# Mutating a nanobody against a bacterial isoprenyl transferase

Target isoprenyl transferase: MSKPILKHLGIIMDGNRRWAKKRGLPTLYGHKKGYDKVLKVGDWCLDRGIEVLTVWAFSTENWNRSKKEVGYLMNLLKKGLRNEIKSFHKKNVKVQILGRLSQLPQDLQKACQEVMELTKNNTRAILNIAINYGGQAEIIDAVNNIIKDKVKKVTPTVFQKYLYDPKMPLPDLIIRTSNEYRTSGFLLWEAPYSELYFCNNPWPAFSEKDLDTALADYQKRQRRFGGN

Starting nanobody: QVQLAESGGGLVQAGGSLRLSCAASGRTESLTLMGWFRQAPGKERDFVAGINLRNGYTYYADSVKGRFTITRDNYKNTLYLQMDSLKPEDTAVYYCKGESKVAFTMITTDVWGQGTLVTVSS

Co-folded model of the target and the binder:
Amino acid sequence: MSKPILKHLGIIMDGNRRWAKKRGLPTLYGHKKGYDKVLKVGDWCLDRGIEVLTVWAFSTENWNRSKKEVGYLMNLLKKGLRNEIKSFHKKNVKVQILGRLSQLPQDLQKACQEVMELTKNNTRAILNIAINYGGQAEIIDAVNNIIKDKVKKVTPTVFQKYLYDPKMPLPDLIIRTSNEYRTSGFLLWEAPYSELYFCNNPWPAFSEKDLDTALADYQKRQRRFGGN
Amino acid sequence: QVQLAESGGGLVQAGGSLRLSCAASGRTESLTLMGWFRQAPGKERDFVAGINLRNGYTYYADSVKGRFTITRDNYKNTLYLQMDSLKPEDTAVYYCKGESKVAFTMITTDVWGQGTLVTVSS
């Protein structure tokens, strides 16, 4: 089996609401379809030997949506984590949850803790799920913890120890779906030099072919360096 | 701005070894890829070996696989090319190349060193 094209893939999963609206479907159905897509893309990444997948499931800005939509998303995340905990563990996948977890509903906090504890020693691959995550929030949280620990001098190496995942491999490629040409603070500290790929399809329509096209584009950029 | 400086070239007999160095200075955090190219007299500049600085993956031209090893020293911002089992065909000027990326964009720029001569005698 050939060497995988890249080590760490990040995905900004955009367009669930837009996908549903265009089809005359309820917004909440778009979120359900987007949840199902995460599971498929996870498997496609495993099939390709990708070591780390990071997905942005709920941003710190998403609290501005209606209470009904937020409640639905929280319940969908909880059920997804609990329903799939056996599957992730069976596949030897380590699951990590990144973000301001203490602000989540208690039952979702427990679901996050359960999946992380069960899968913590798994070695095949890492699935990072960013929940209540924001790049600026991560930096601010790191700064506040540095102040709490009374650190006298901050270097990049010291600062990295205060990120949500200090040992995270730097992302090689960030994909954003649904024709949005920006990262919106996704992995703000970790990914300033990551390759970027902007896919036209909304997240529920993101296909295995779309993934392979993005990986081929990434590989082409690497081959241009070497002349191949 | 990033600057690259090669060293370690010289004259060596066939079957021998050399280690080339490429010291990177300036805004090195923007370097994503580094590698070695070579240009024999009267020929085009050819890829030799490369390393992705973000994930550590290495790449080699077929003509040097198994003989050359690319490594880096993170403490000194230095790229190395260990060249073993040298052949007269390896005679060339060796150039260090870096690819610098503009943060949060797809924009890249190439940076080249001035080159170091390697001569492999029969």

The site on the target comprised an N-terminal loop (Lys3 to Lys7), Leu170 and Asp172, a stretch around Tyr193, and the C-terminal segment containing Arg221, Gln222 and Phe225. Numbering is sequential along each chain and follows no antibody scheme. All structures and outcomes here were computed, not measured.

## M34L + R54W

Under these mutations, the predicted interface became far weaker than the starting one. Arg54 in CDR2 had rested against the target's Leu170 and Tyr193 and hydrogen-bonded to Ser194 and the Pro171 backbone, while Met34 in CDR1 had only grazed target Phe225. The mutant could not be placed reliably on the target. A rigid indole may have fitted poorly, or Leu34 may have disturbed the nanobody's core. Both were discarded.

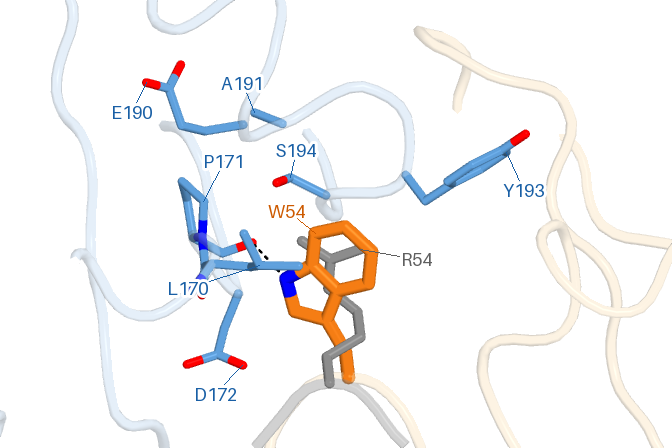
R54W near target Leu170, Pro171, Tyr193 and Ser194, with the old side chain gray, the new one orange and target residues blue. The close-ups each come from a single predicted structure, whose polar contacts are dashed; the text follows the consensus of the predictions, so the two can differ.

## E99R

Compared with the starting design, E99R was predicted to bind more strongly. Glu99 in CDR3 had sat close to another negative charge, the target's Glu195. Arginine kept the packing against target Phe225 and added a hydrogen bond to the Arg221 backbone. Relief of repulsion and the new bond probably both helped, and this became the best design so far.

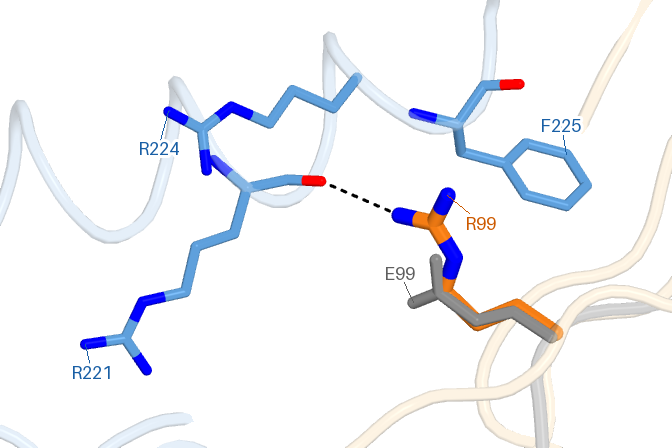
E99R with target Arg221, Arg224 and Phe225.

## N55S + Y57L + T105V

There was reason to expect far weaker binding from this mutant than from the E99R design. In CDR2, Asn55 had hydrogen-bonded to the target's Asp172 and Lys7, and Tyr57 had lain along its N-terminal loop. Thr105 in CDR3 had scarcely reached target Leu196. No dependable bound structure emerged, so the shortened CDR2 side chains were only suspects. None of the three was kept.

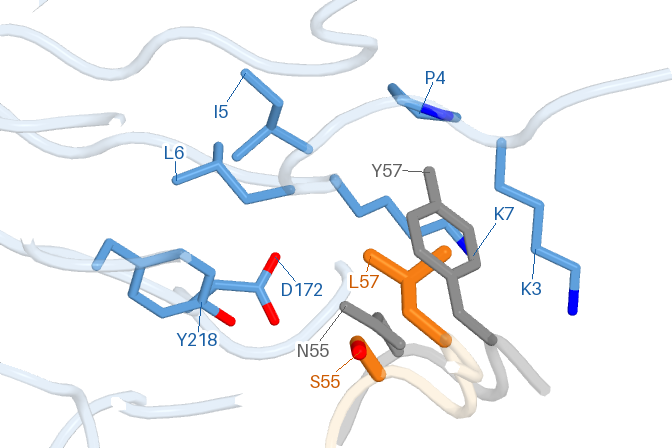
Y57L and N55S with target Lys3 to Lys7, Asp172 and Tyr218.

## E29L

With E29L, the modelled interface became neither stronger nor weaker. Glu29 in CDR1 had leaned on target Tyr193, whereas leucine merely brushed it, suggesting that this contact mattered little. The E99R design stayed in place.

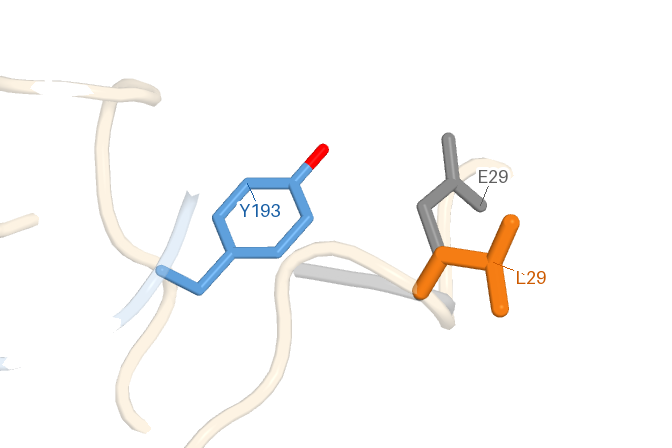
E29L beside target Tyr193.

## E29L + M106N

Against the best design so far, this pair gave stronger predicted binding. Met106 in CDR3 had made only glancing contact with the target's Leu196 and Arg221. Asparagine settled against Leu196 and hydrogen-bonded to its backbone and to Arg221, as suits a short amide that can both donate and accept. Because E29L alone had been neutral, the gain most likely came from M106N. Both were carried forward.

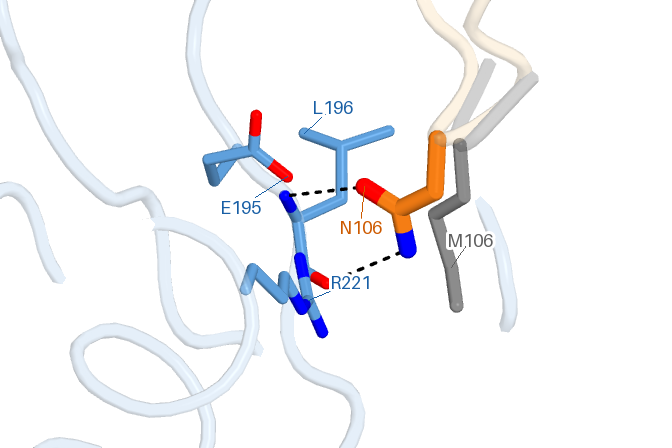
M106N with target Glu195, Leu196 and Arg221.

## L33F + T105F

Far weaker binding was expected from this mutant. In CDR1, Phe33 retained leucine's contact with target Phe225 and also reached Gln222. In CDR3, Phe105 stayed at the fringe of target Leu196, much as threonine had. The contacts did not explain the drop, and the pair was rejected.

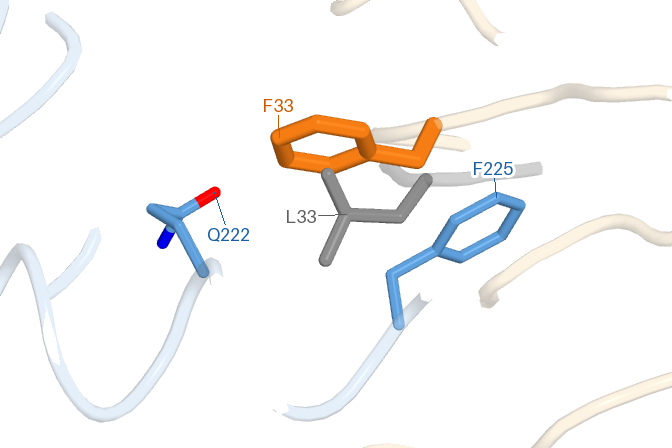
L33F with target Gln222 and Phe225.

## L29F + R54K + S100R

Under these three mutations, the computed interface became stronger. Phe29 still only skimmed target Tyr193, Lys54 kept Tyr193 but let go of target Leu170, and CDR3 position 100 had no lasting contact before or after. Elsewhere, the nanobody's Phe47 shifted from target Gly226 to Arg224 and Phe225, its Asn52 gained a hydrogen bond to target Gln222, and its Lys97 lost one to the Phe225 backbone. The benefit may have been indirect and could not be assigned to one mutation. All three joined the best design so far.

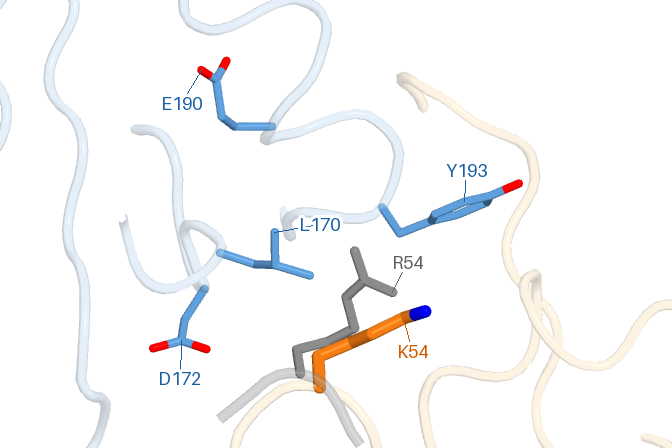
R54K with target Leu170, Asp172, Glu190 and Tyr193.

## Y57W

Relative to that new design, Y57W was predicted to bind more weakly. Tyr57 had touched every target residue from Lys3 to Lys7. Tryptophan kept all but Ile5, while the nanobody's Phe47 slipped back to target Gly226. The larger ring perhaps matched the loop less closely, and tyrosine was retained.

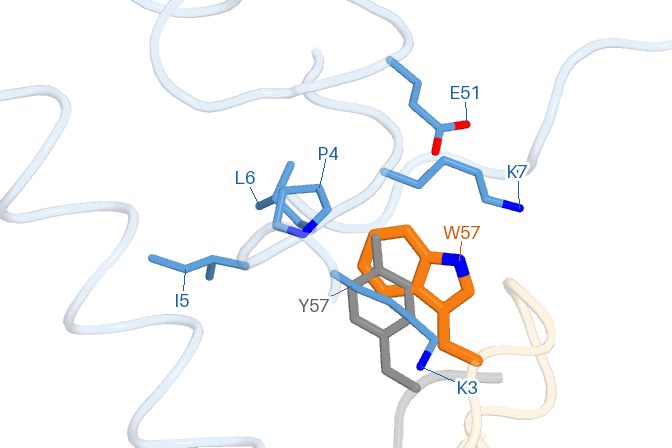
Y57W with target Lys3 to Lys7 and Glu51.

## L33R + R99L + N106P

There was reason to expect this combination to weaken binding greatly. Arg33 gained a hydrogen bond to target Gln222. However, Leu99 lost the bond that Arg99 by then made to the target's Phe225 backbone, and Pro106 lost asparagine's hold on target Leu196 and Arg221. Neither new CDR3 side chain can form hydrogen bonds, which plausibly outweighed the gain, although Arg33 may also have been costly. The mutant was set aside.

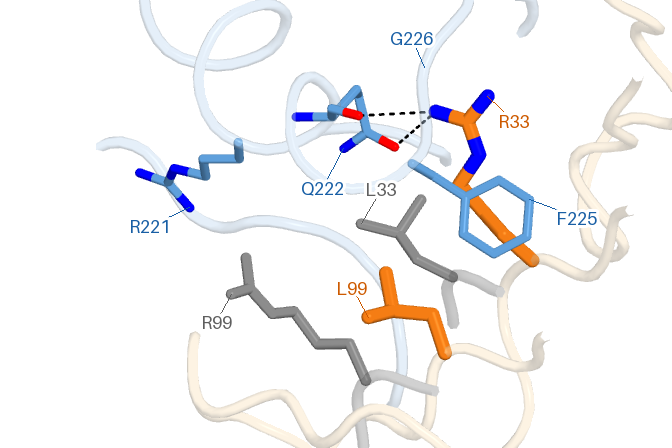
L33R and R99L with target Arg221, Gln222, Phe225 and Gly226.

## G35I

With G35I, the predicted interface became far weaker. Gly35 in CDR1 had hardly met target Phe225, and isoleucine pressed directly against it. Meanwhile, the nanobody's Phe47 and Tyr59 lost target Arg224 and Arg223, respectively. Glycine, which was kept, probably left room for the target's tail to settle, so a new hydrophobic contact was not necessarily a gain.

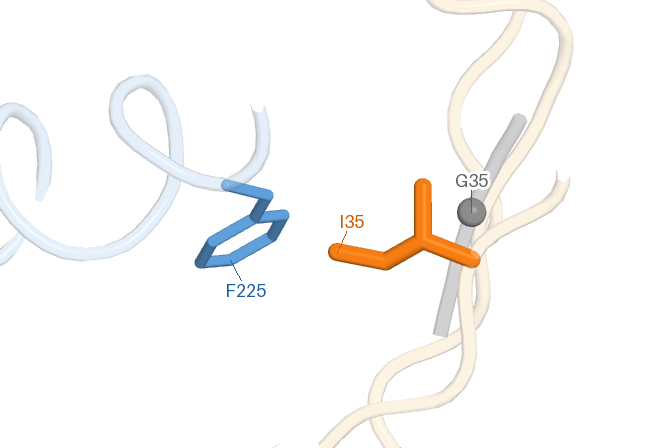
G35I beside target Phe225.

## Y57Q + R99N

Set against the best design so far, this pair gave much weaker modelled binding. Gln57 only brushed the target's Pro4 and Ile5, giving up tyrosine's broad coverage. Asn99 still touched target Phe225 but no longer bonded to its backbone, presumably for lack of reach. Either loss could have mattered, and neither mutation was kept.

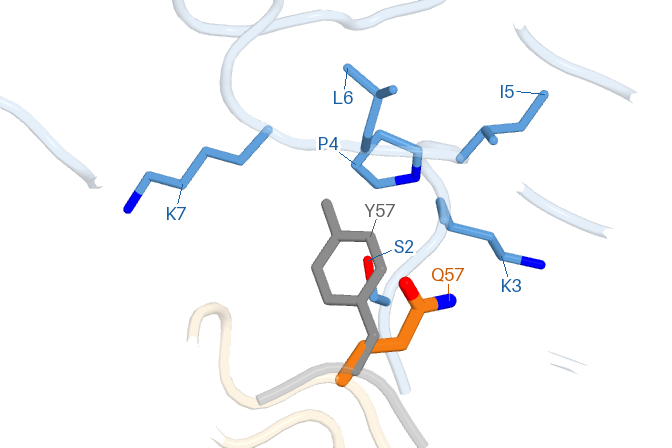
Y57Q with target Ser2 to Lys7.

## Y57D + R99K

These mutations were expected to make binding far weaker. Asp57 formed a salt bridge with target Lys3 but abandoned the packing along that loop. Lys99 preserved the positive charge without the hydrogen bond to target Phe225. A salt bridge that competes with water may have been a poor exchange for these contacts, and the pair was dropped.

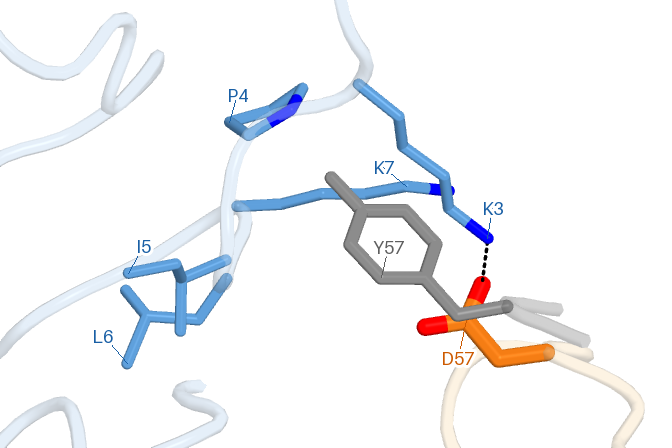
Y57D with target Lys3 to Lys7.

## M34W + K97W

Under this pair, the computed interface became far weaker. Trp34 lost methionine's faint contact with target Phe225, while Trp97 in CDR3 lay against that ring as lysine had. Neighbouring nanobody residues lost packing against target Gln222, Arg223 and Arg224. Crowding around Phe225 or within the nanobody's core was a plausible cause, and neither tryptophan was adopted.

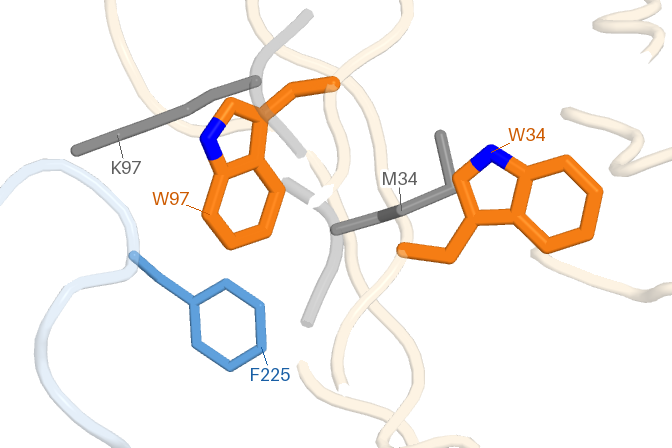
K97W and M34W with target Phe225.

## Y57P + K101G

Compared with the best design so far, this mutant had far weaker predicted binding. Pro57 made no stable contact with the target's N-terminal loop. In CDR3, Gly101 lost lysine's salt bridge to target Glu195 and most of its contact with Tyr193. Both substitutions could also have altered loop shape. Their effects could not be separated, and both were discarded.

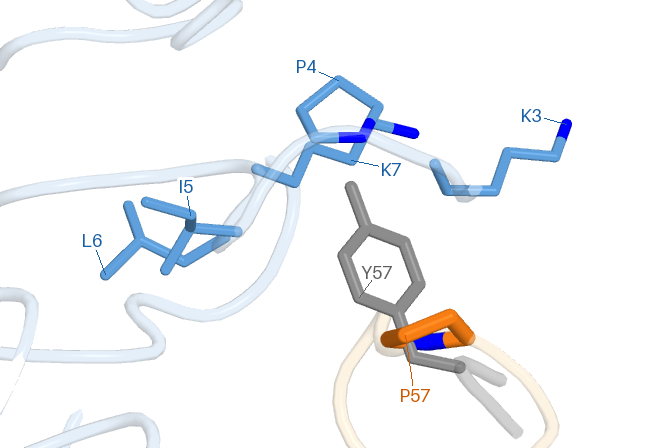
Y57P with target Lys3 to Lys7.

## K97N

There was reason to expect weaker binding from K97N. Asparagine still touched target Phe225, but the nanobody's Arg99 lost its hydrogen bond to that residue, its Asn55 lost one to target Lys7, and its Phe47 left target Arg224. The longer lysine may have helped hold the surrounding interface in position, and it stayed.

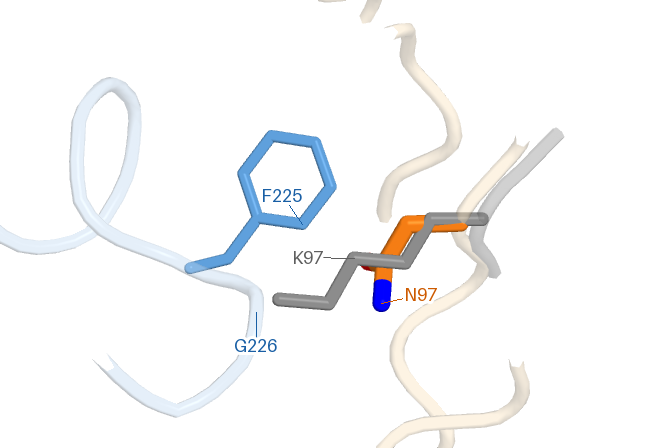
K97N with target Phe225 and Gly226.

## The final design

The best design overall carried E29F + R54K + E99R + S100R + M106N. It was predicted to bind far more strongly than the start, with a confidently modelled interface.

Final nanobody: QVQLAESGGGLVQAGGSLRLSCAASGRTFSLTLMGWFRQAPGKERDFVAGINLKNGYTYYADSVKGRFTITRDNYKNTLYLQMDSLKPEDTAVYYCKGRRKVAFTNITTDVWGQGTLVTVSS

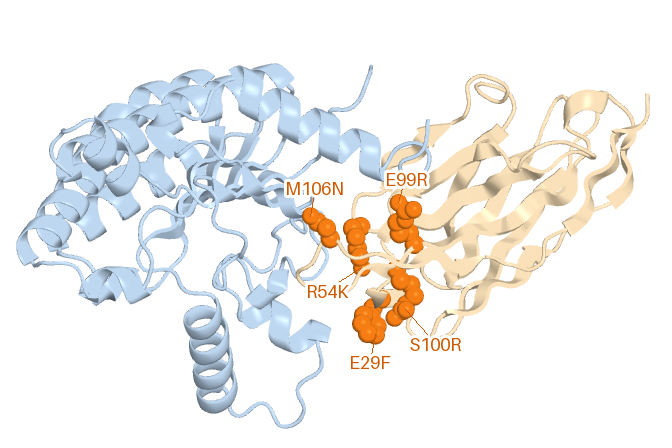
The final complex, with the target pale blue, the nanobody pale orange and side chains that differ from the start as orange spheres.

## What this target wants from a binder

The predictions favored hydrogen-bonding side chains in CDR3: a long, positive arginine at 99 to reach the backbone of the target's tail, and asparagine at 106 to link target Leu196 and Arg221. Between them, Lys101 paired with target Glu195, and the untested Ala103 and Phe104 covered target Pro192.

In CDR2, they favored tyrosine at 57 along the target's N-terminal loop, although only tryptophan was compared with it in isolation. The amides of Asn52 and Asn55 supplied further hydrogen bonds. Around target Phe225, the preferred nanobody surface combined hydrophobic Leu33, Phe37 and Phe47 with the long Lys97 and a space-saving Gly35.

The predictions argued against an acidic residue at 99, added bulk around target Phe225, and trading broad aromatic packing or CDR3 hydrogen bonds for one new polar contact.